# Fitting a minibinder to a RAQPRD family protein

How can a small protein cover a largely nonpolar surface while accommodating the charged groups around it? The target here, an integrative conjugative element protein of the RAQPRD family from Betaproteobacteria, presents helices rich in leucine, valine and isoleucine, along with aromatic rings, glutamate and arginine. The binder is a helical protein of 70 residues. All structures and binding effects described here are computed predictions, not laboratory measurements.

Target sequence: MNTSVSMLPSPSPLQATPGTRVRRSWVLAVLYVALSATNAQAGDADTERENLARIASEIERVQVMVSEAAQTAPTGERVKFRYDWLLRDLGQLREGITSHVDAPRQPRPVPPLRGDYRQ

Starting binder sequence: SNEREELRRRLFESLKELIKLEYPNASDDEVERMAEEKTDDAFEEFGPDGNDKLIEIFIRLVEIAILLLA

The two are predicted to dock like this:
Amino acid sequence: MNTSVSMLPSPSPLQATPGTRVRRSWVLAVLYVALSATNAQAGDADTERENLARIASEIERVQVMVSEAAQTAPTGERVKFRYDWLLRDLGQLREGITSHVDAPRQPRPVPPLRGDYRQ
Amino acid sequence: SNEREELRRRLFESLKELIKLEYPNASDDEVERMAEEKTDDAFEEFGPDGNDKLIEIFIRLVEIAILLLA
């Protein structure tokens, strides 16, 4: 009965995110929580649908801002911001909202957002 | 610059509003402390070297989150 439990040579790297890990996830959490908070308010279903459609339009405007920022982004930065990754996440958020407005059977799963847009 | 200070103030106020929605039991002092910390983090993450466009984008994302939670 010689089972050794004293061996932990390598911790699991799946859970560890060194550096400023929690703070970057905060941006993703804000966007994800916003999408998940589609509960009915004191208003009716038509009001909720109109609000969500307006929010989808606001996200589209932000996508335009991101595209414009990408065109004027400075070159030679030590860390490159990936505007394409942000545009993709915003598109997925917008799609999730639009799908919920069109078919409110259950929350439609949004693919995991990247949340980390710096390489 | 004065423009960057205005962006910082806008982000701080928007973050306070978002934090109140996420943590309705937090005191005003806790809300302000958290908003200040998150504002500092955003300027480190989105605006190194004075890239104010990324900060403006983040402010808009916070505003959108507020609309969804309110």
């Amino acid at each position: 009965m010689n089972t050794s439990v004293s061996m932990l040579p390598s911790p699991s790297p799946l859970q560890a995110t060194p550096g400023t890990r929690v703070r970057r996830s905060w941006v993703l959490a804000v966007l994800y929580v916003a999408l998940s908070a589609t509960n009915a308010q004191a208003g009716d279903a038509d009001t909720e649908r109109e609000n969500l459609a307006r929010i989808a339009s606001e996200i589209e405007r932000v996508q335009v801002m991101v595209s414009e920022a990408a065109q004027t982004a400075p070159t030679g930065e030590r860390v490159k911001f990936r505007y394409d990754w942000l545009l993709r996440d915003l598109g997925q958020l917008r799609e999730g909202i639009t799908s919920h407005v069109d078919a409110p059977r259950q929350p439609r799963p949004v693919p995991p957002l990247r949340g980390d847009y710096r390489q | 610059s004065n423009e960057r200070e205005e962006l910082r103030r806008r982000l701080f106020e928007s973050l306070k509003e978002l934090i109140k929605l996420e943590y309705p039991n937090a005191s005003d002092d806790e809300v302000e402390r958290m908003a200040e910390e998150k504002t500092d983090d955003a300027f480190e993450e989105f605006g190194p070297d004075g890239n104010d466009k990324l900060i403006e984008i983040f402010i808009r994302l916070v505003e959108i989150a507020i609309l969804l939670l309110a």

Each step makes one or more mutations in the parent, the best binder so far, beginning with the starting design.

## Helix 3 and its neighbors

Problem 1. Binder I57, on helix 3, rests against target M65 and V66. What does I57Y do?

Solution. Predicted binding is much weaker, and the parent stays. The binder cannot be placed reliably, so there are no new contacts to read. A tyrosine ring may be too large for the space that isoleucine fills.

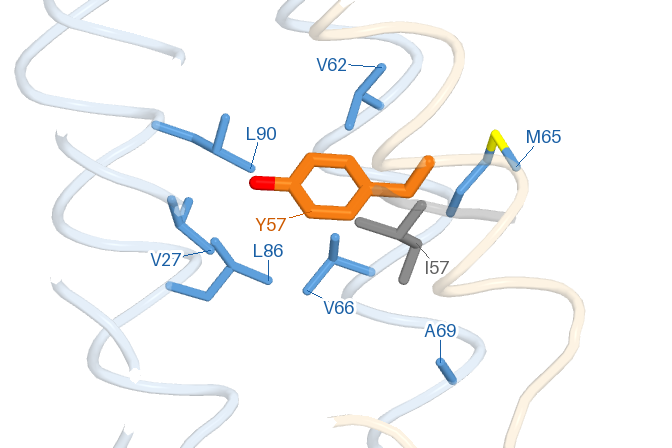
I57Y near target M65 and V66, with the old side chain in gray, the new one in orange and target residues in blue. Each close-up shows one of several predicted models, with close polar atoms joined by dashes; the text goes by what most predictions agree on, which may be fewer bonds.

Problem 2. Further along that helix, binder I64 touches target E58 and I59. How does I64Y fare?

Solution. The calculation strongly disfavors it and finds no dependable arrangement of the complex, so I64 is kept. The ring's bulk, or the cost of burying its hydroxyl, could be responsible.

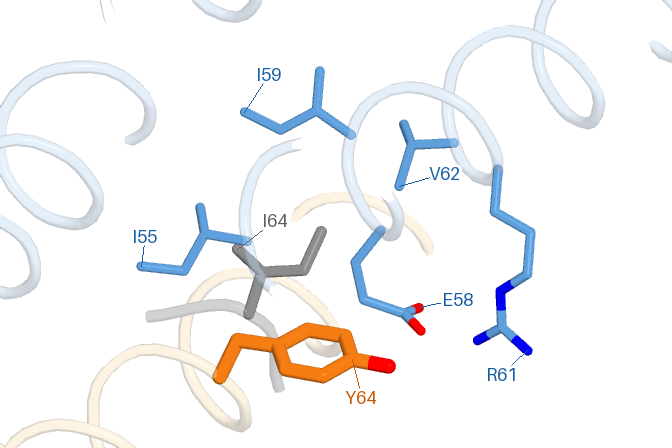
I64Y beside target I55, E58, I59 and V62.

Problem 3. I57W replaces the binder isoleucine lying against target M65 and V66 with tryptophan. What follows?

Solution. This is a far poorer predicted binder, with no trustworthy placement, and it is dropped. Together with I57Y, it suggests that this position lacks room for a large aromatic group.

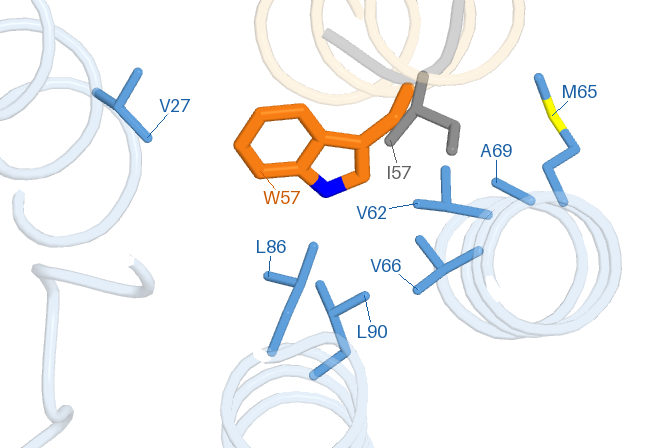
I57W among target V62, M65, V66 and A69.

Problem 4. Binder L18, on helix 1, contacts target W26 and V30, while binder K53, on helix 3, meets target A69. What is the effect of L18T/K53F?

Solution. The modelled interface deteriorates sharply, its geometry becomes uncertain, and the parent stands. Threonine offers less nonpolar surface than leucine, and phenylalanine replaces a flexible, charged chain with a rigid ring. Either could explain the loss.

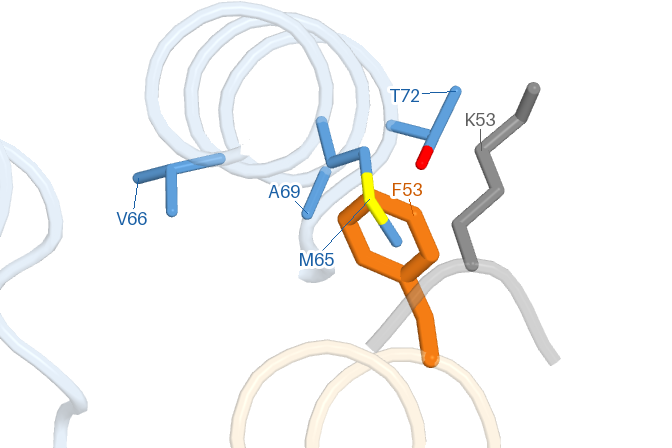
K53F with target M65, A69 and T72.

Problem 5. On helix 3, binder F58 lies against target W26 and V27, and binder A65 just grazes target V30. What comes of F58V/A65V?

Solution. Predicted binding is about the same, so the parent is retained. V58 only brushes target V27, but V65 settles against target V30 and L31. Binder F46 also gains target S25 and Y117, and binder V62 reaches target W26. These gains plausibly offset the missing ring.

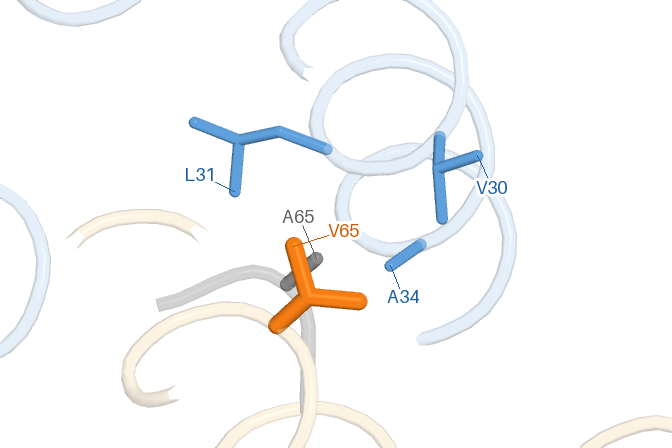
A65V next to target V30, L31 and A34.

Problem 6. Binder K53 touches the small, nonpolar A69 of the target. How does K53I compare?

Solution. It is disfavored by the calculation and set aside. I53 still touches target A69, binder E56 gains target M65, and binder D49 is no longer near the like charge of target E77. These contacts do not explain the decline.

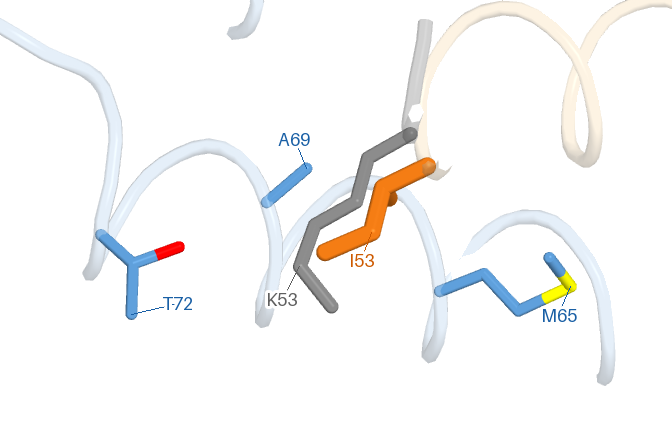
K53I alongside target M65, A69 and T72.

Problem 7. Near the end of helix 3, binder I64 meets target E58 and I59, while binder L69 has no consistent partner. What does I64V/L69I bring?

Solution. Predicted binding is weaker, the placement is unreliable, and neither mutation is kept. Valine may underfill position 64, or the beta-branched isoleucine may suit the helix end less well than leucine.

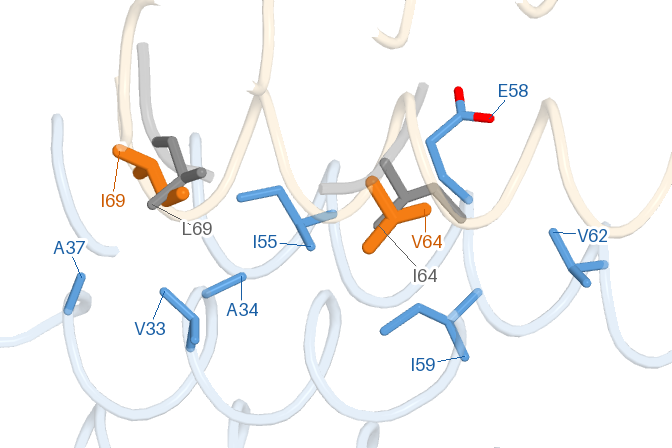
I64V/L69I with target A34, I55, E58 and I59.

## Helix 2 and the charged side chains

Problem 8. Binder E45, on helix 2, lies against target R24 in a salt bridge and makes a backbone hydrogen bond to target R118. Binder I57 contacts target M65 and V66. What happens with E45W/I57V?

Solution. The result is a poorer predicted binder, so the parent remains. W45 lies against both arginines and keeps the hydrogen bond, and V57 keeps its partners. Binder N51 gains a hydrogen bond to the backbone of target A69, and binder R60 reaches target V62. However, the salt bridge disappears and binder F46 leaves target F81, losses that may outweigh the gains.

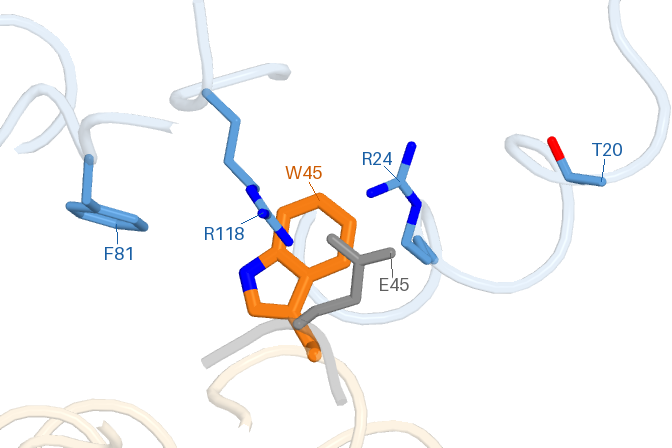
E45W near target R24, F81 and R118.

Problem 9. Binder E37, on helix 2, has no lasting target contact. Binder R60, on helix 3, forms a salt bridge with target E58, touches target M65 and sits near the positive charge of target R61. How does E37R/R60V turn out?

Solution. It is heavily disfavored, yields no reliable complex and is discarded. Valine removes a possible repulsion but cannot form the salt bridge, which may matter more. The charge reversal at position 37 could also contribute.

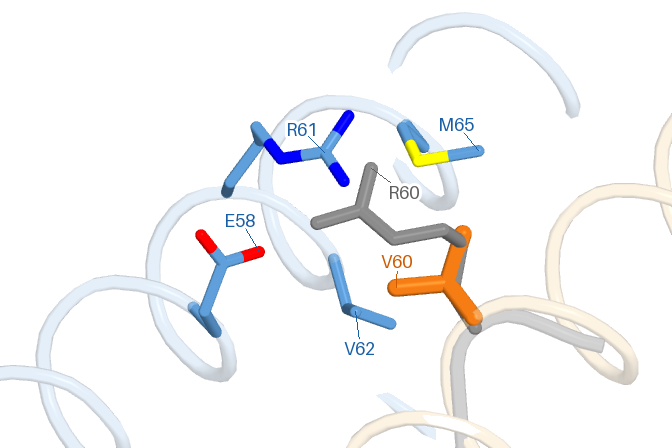
R60V beside target E58, R61 and M65.

Problem 10. Binder K38, on helix 2, leans on target W26, whereas binder E5, on helix 1, has no regular partner. What does E5R/K38G do?

Solution. The modelled interface deteriorates, and the parent is unchanged. G38 scarcely reaches target W26, R5 remains unengaged, and the binder shifts, with its E56 meeting target M65. Glycine probably removes cover from the tryptophan and may loosen the helix, though its effect is not isolated.

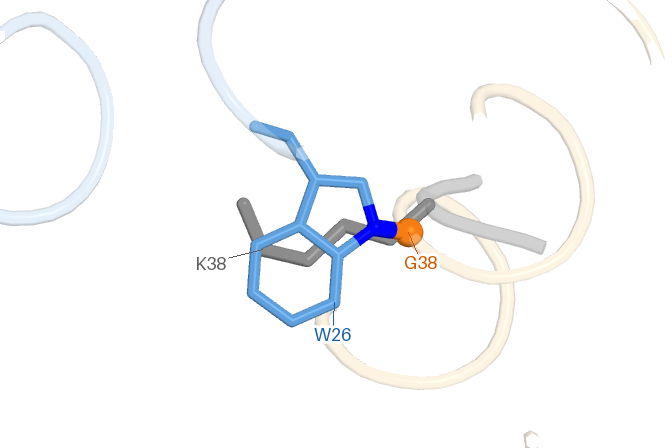
K38G and target W26.

## Around the target's aromatic residues

Problem 11. On helix 3, binder L54 contacts target F81 and Y83, and binder F58 contacts target W26 and V27. What results from L54F/F58K?

Solution. Predicted binding is far weaker, no credible arrangement emerges, and the pair is dropped. Lysine may bring a charge into nonpolar surroundings, while phenylalanine may crowd the target's rings.

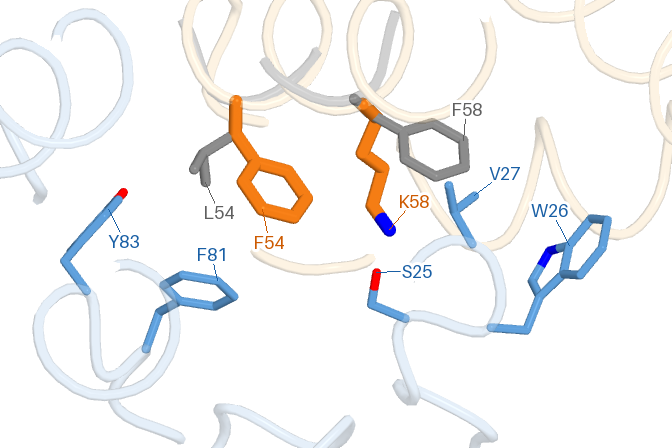
L54F/F58K among target W26, V27, F81 and Y83.

Problem 12. F58W alone alters the binder ring that rests on target W26 and V27. How does it compare with the parent?

Solution. It is favored by the calculation and becomes the new parent. W58 keeps target V27 and trades target W26 for S25, L28, L86 and Y117. Binder I19 and E22 now meet target W26, and binder L68 gains target L35. The larger indole appears to fill space that phenylalanine leaves open, linking residues far apart in the target's sequence.

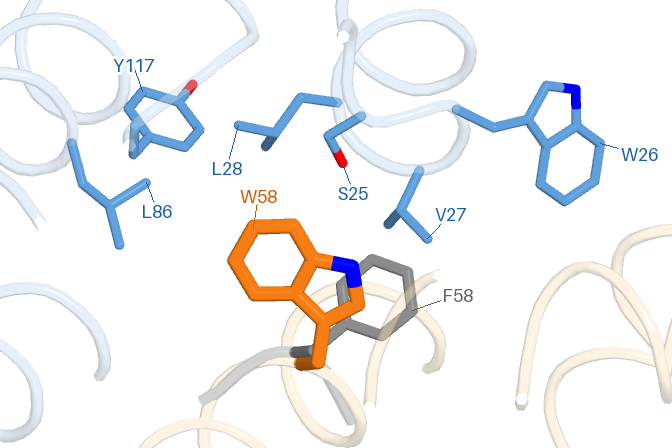
F58W with target S25, W26, V27, L28, L86 and Y117.

Problem 13. In this parent, binder F46, on helix 2, touches target F81 and makes a backbone hydrogen bond to target R118. Binder L68, on helix 3, contacts target L31, A34, L35 and I55. What is the effect of F46Y/L68A?

Solution. The modelled interface improves, and both mutations join F58W in the parent. Y46 stays against target F81 without the hydrogen bond, A68 only skims the leucine's former partners, and binder A65 loses target L31. The contacts do not account for the gain, and neither mutation can be credited alone.

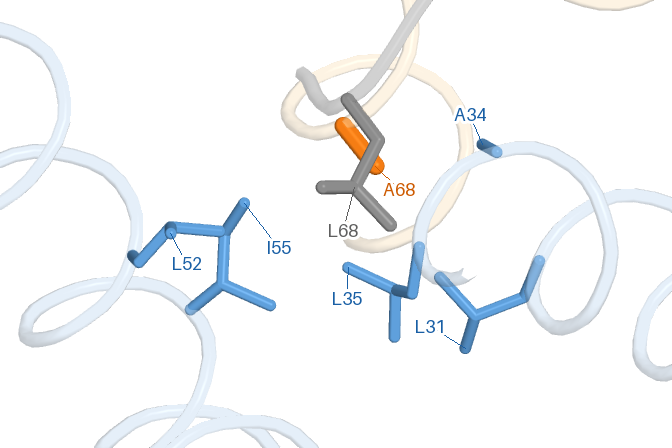
L68A near target L31, A34, L35 and I55.

Problem 14. Binder E22, on helix 1, touches target W26 and V30, and binder K38 also meets that tryptophan. How does E22Q/K38R fare?

Solution. It is a poorer predicted binder and is not adopted. R38 keeps target W26, but Q22 retains only target V30. Binder I19, W58 and V62 lose target W26, S25 and V27, respectively. Although binder L18 gains target V30 and binder D41 engages target R23, looser packing around the target's tryptophan may cost more.

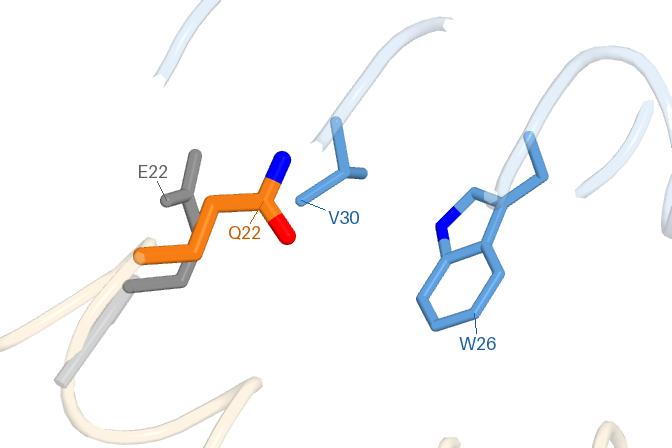
E22Q beside target W26 and V30.

Problem 15. On helix 2, binder K38 rests on target W26, while binder F43 makes no persistent target contact. What comes of K38R/F43M?

Solution. Predicted binding is weaker, so the parent holds. R38 still meets target W26, and M43 finds no partner. Binder L18, I19 and E22 all lose target W26, while binder L18, V62 and A65 gain target V30, W26 and L31, respectively. Both steps containing K38R disturb the packing of helix 1, which hints that arginine is responsible, though it is never tested alone.

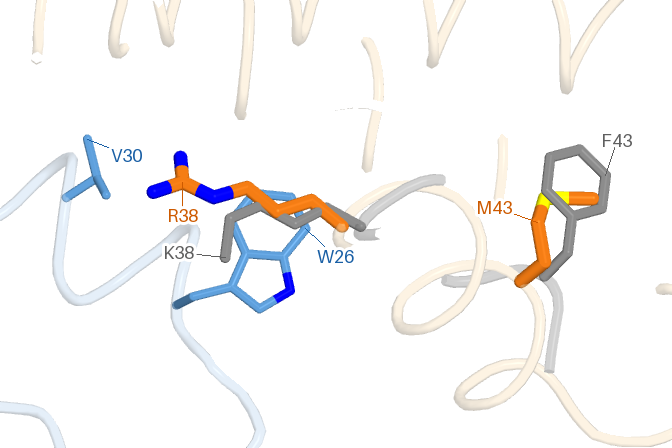
K38R/F43M with target W26 and V30.

Problem 16. On helix 3, binder L54 sits against target F81 and Y83, and binder V62 touches target V27. What does L54V/V62R do?

Solution. The modelled interface deteriorates greatly, leaving the binder's position uncertain, and the parent is kept. Valine may fall short of the target's rings, and arginine may force a bulky, charged group against a nonpolar patch.

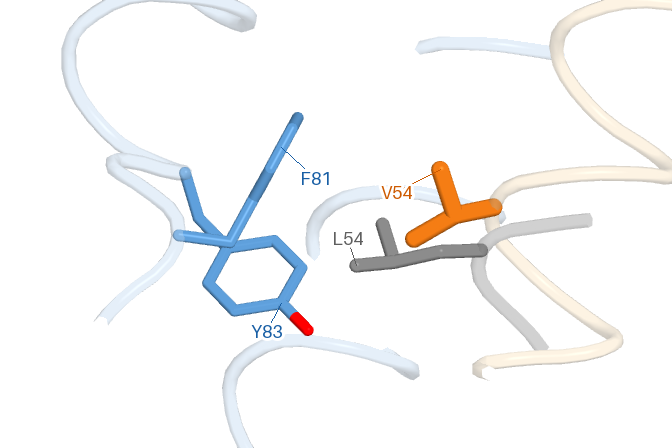
L54V next to target F81 and Y83.

## The interface as a whole

The best design is the one from step 13, carrying F46Y/F58W/L68A. It is a far better predicted binder than the starting design, and its interface is modelled with confidence.

Final binder sequence: SNEREELRRRLFESLKELIKLEYPNASDDEVERMAEEKTDDAFEEYGPDGNDKLIEIWIRLVEIAILALA

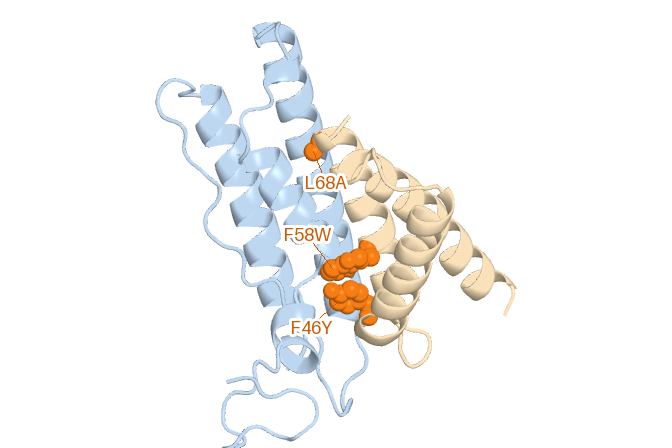
The final complex, with the target in pale blue, the binder in pale orange and the side chains of F46Y/F58W/L68A as orange spheres.

The predictions favor a closely fitted nonpolar face on binder helix 3. The clearest preference is for tryptophan at position 58, which hydrogen-bonds to target S25 and contacts target V27, L28, L86 and Y117. Around it lie medium-sized aliphatic side chains: binder L54 against target F81 and Y83, binder I57 against target M65 and V66, binder L61 against target L28 and V62, and binder I64 against target L31, E58 and I59.

Beyond that face, the favored design surrounds target W26 with binder L15, L18, I19, E22 and K38, and makes backbone hydrogen bonds from binder E44 and E45 to target R118. Binder Y46, against target F81, and the small binder A68 are favored as a pair.

The predictions argue against large aromatic rings at binder positions 57 and 64, and against replacing binder K53 with isoleucine. Paired mutations suggest, less firmly, keeping binder K38, E45, L54 and R60 as they are and avoiding positive charges at binder positions 58 and 62, both of which face the nonpolar V27 of the target.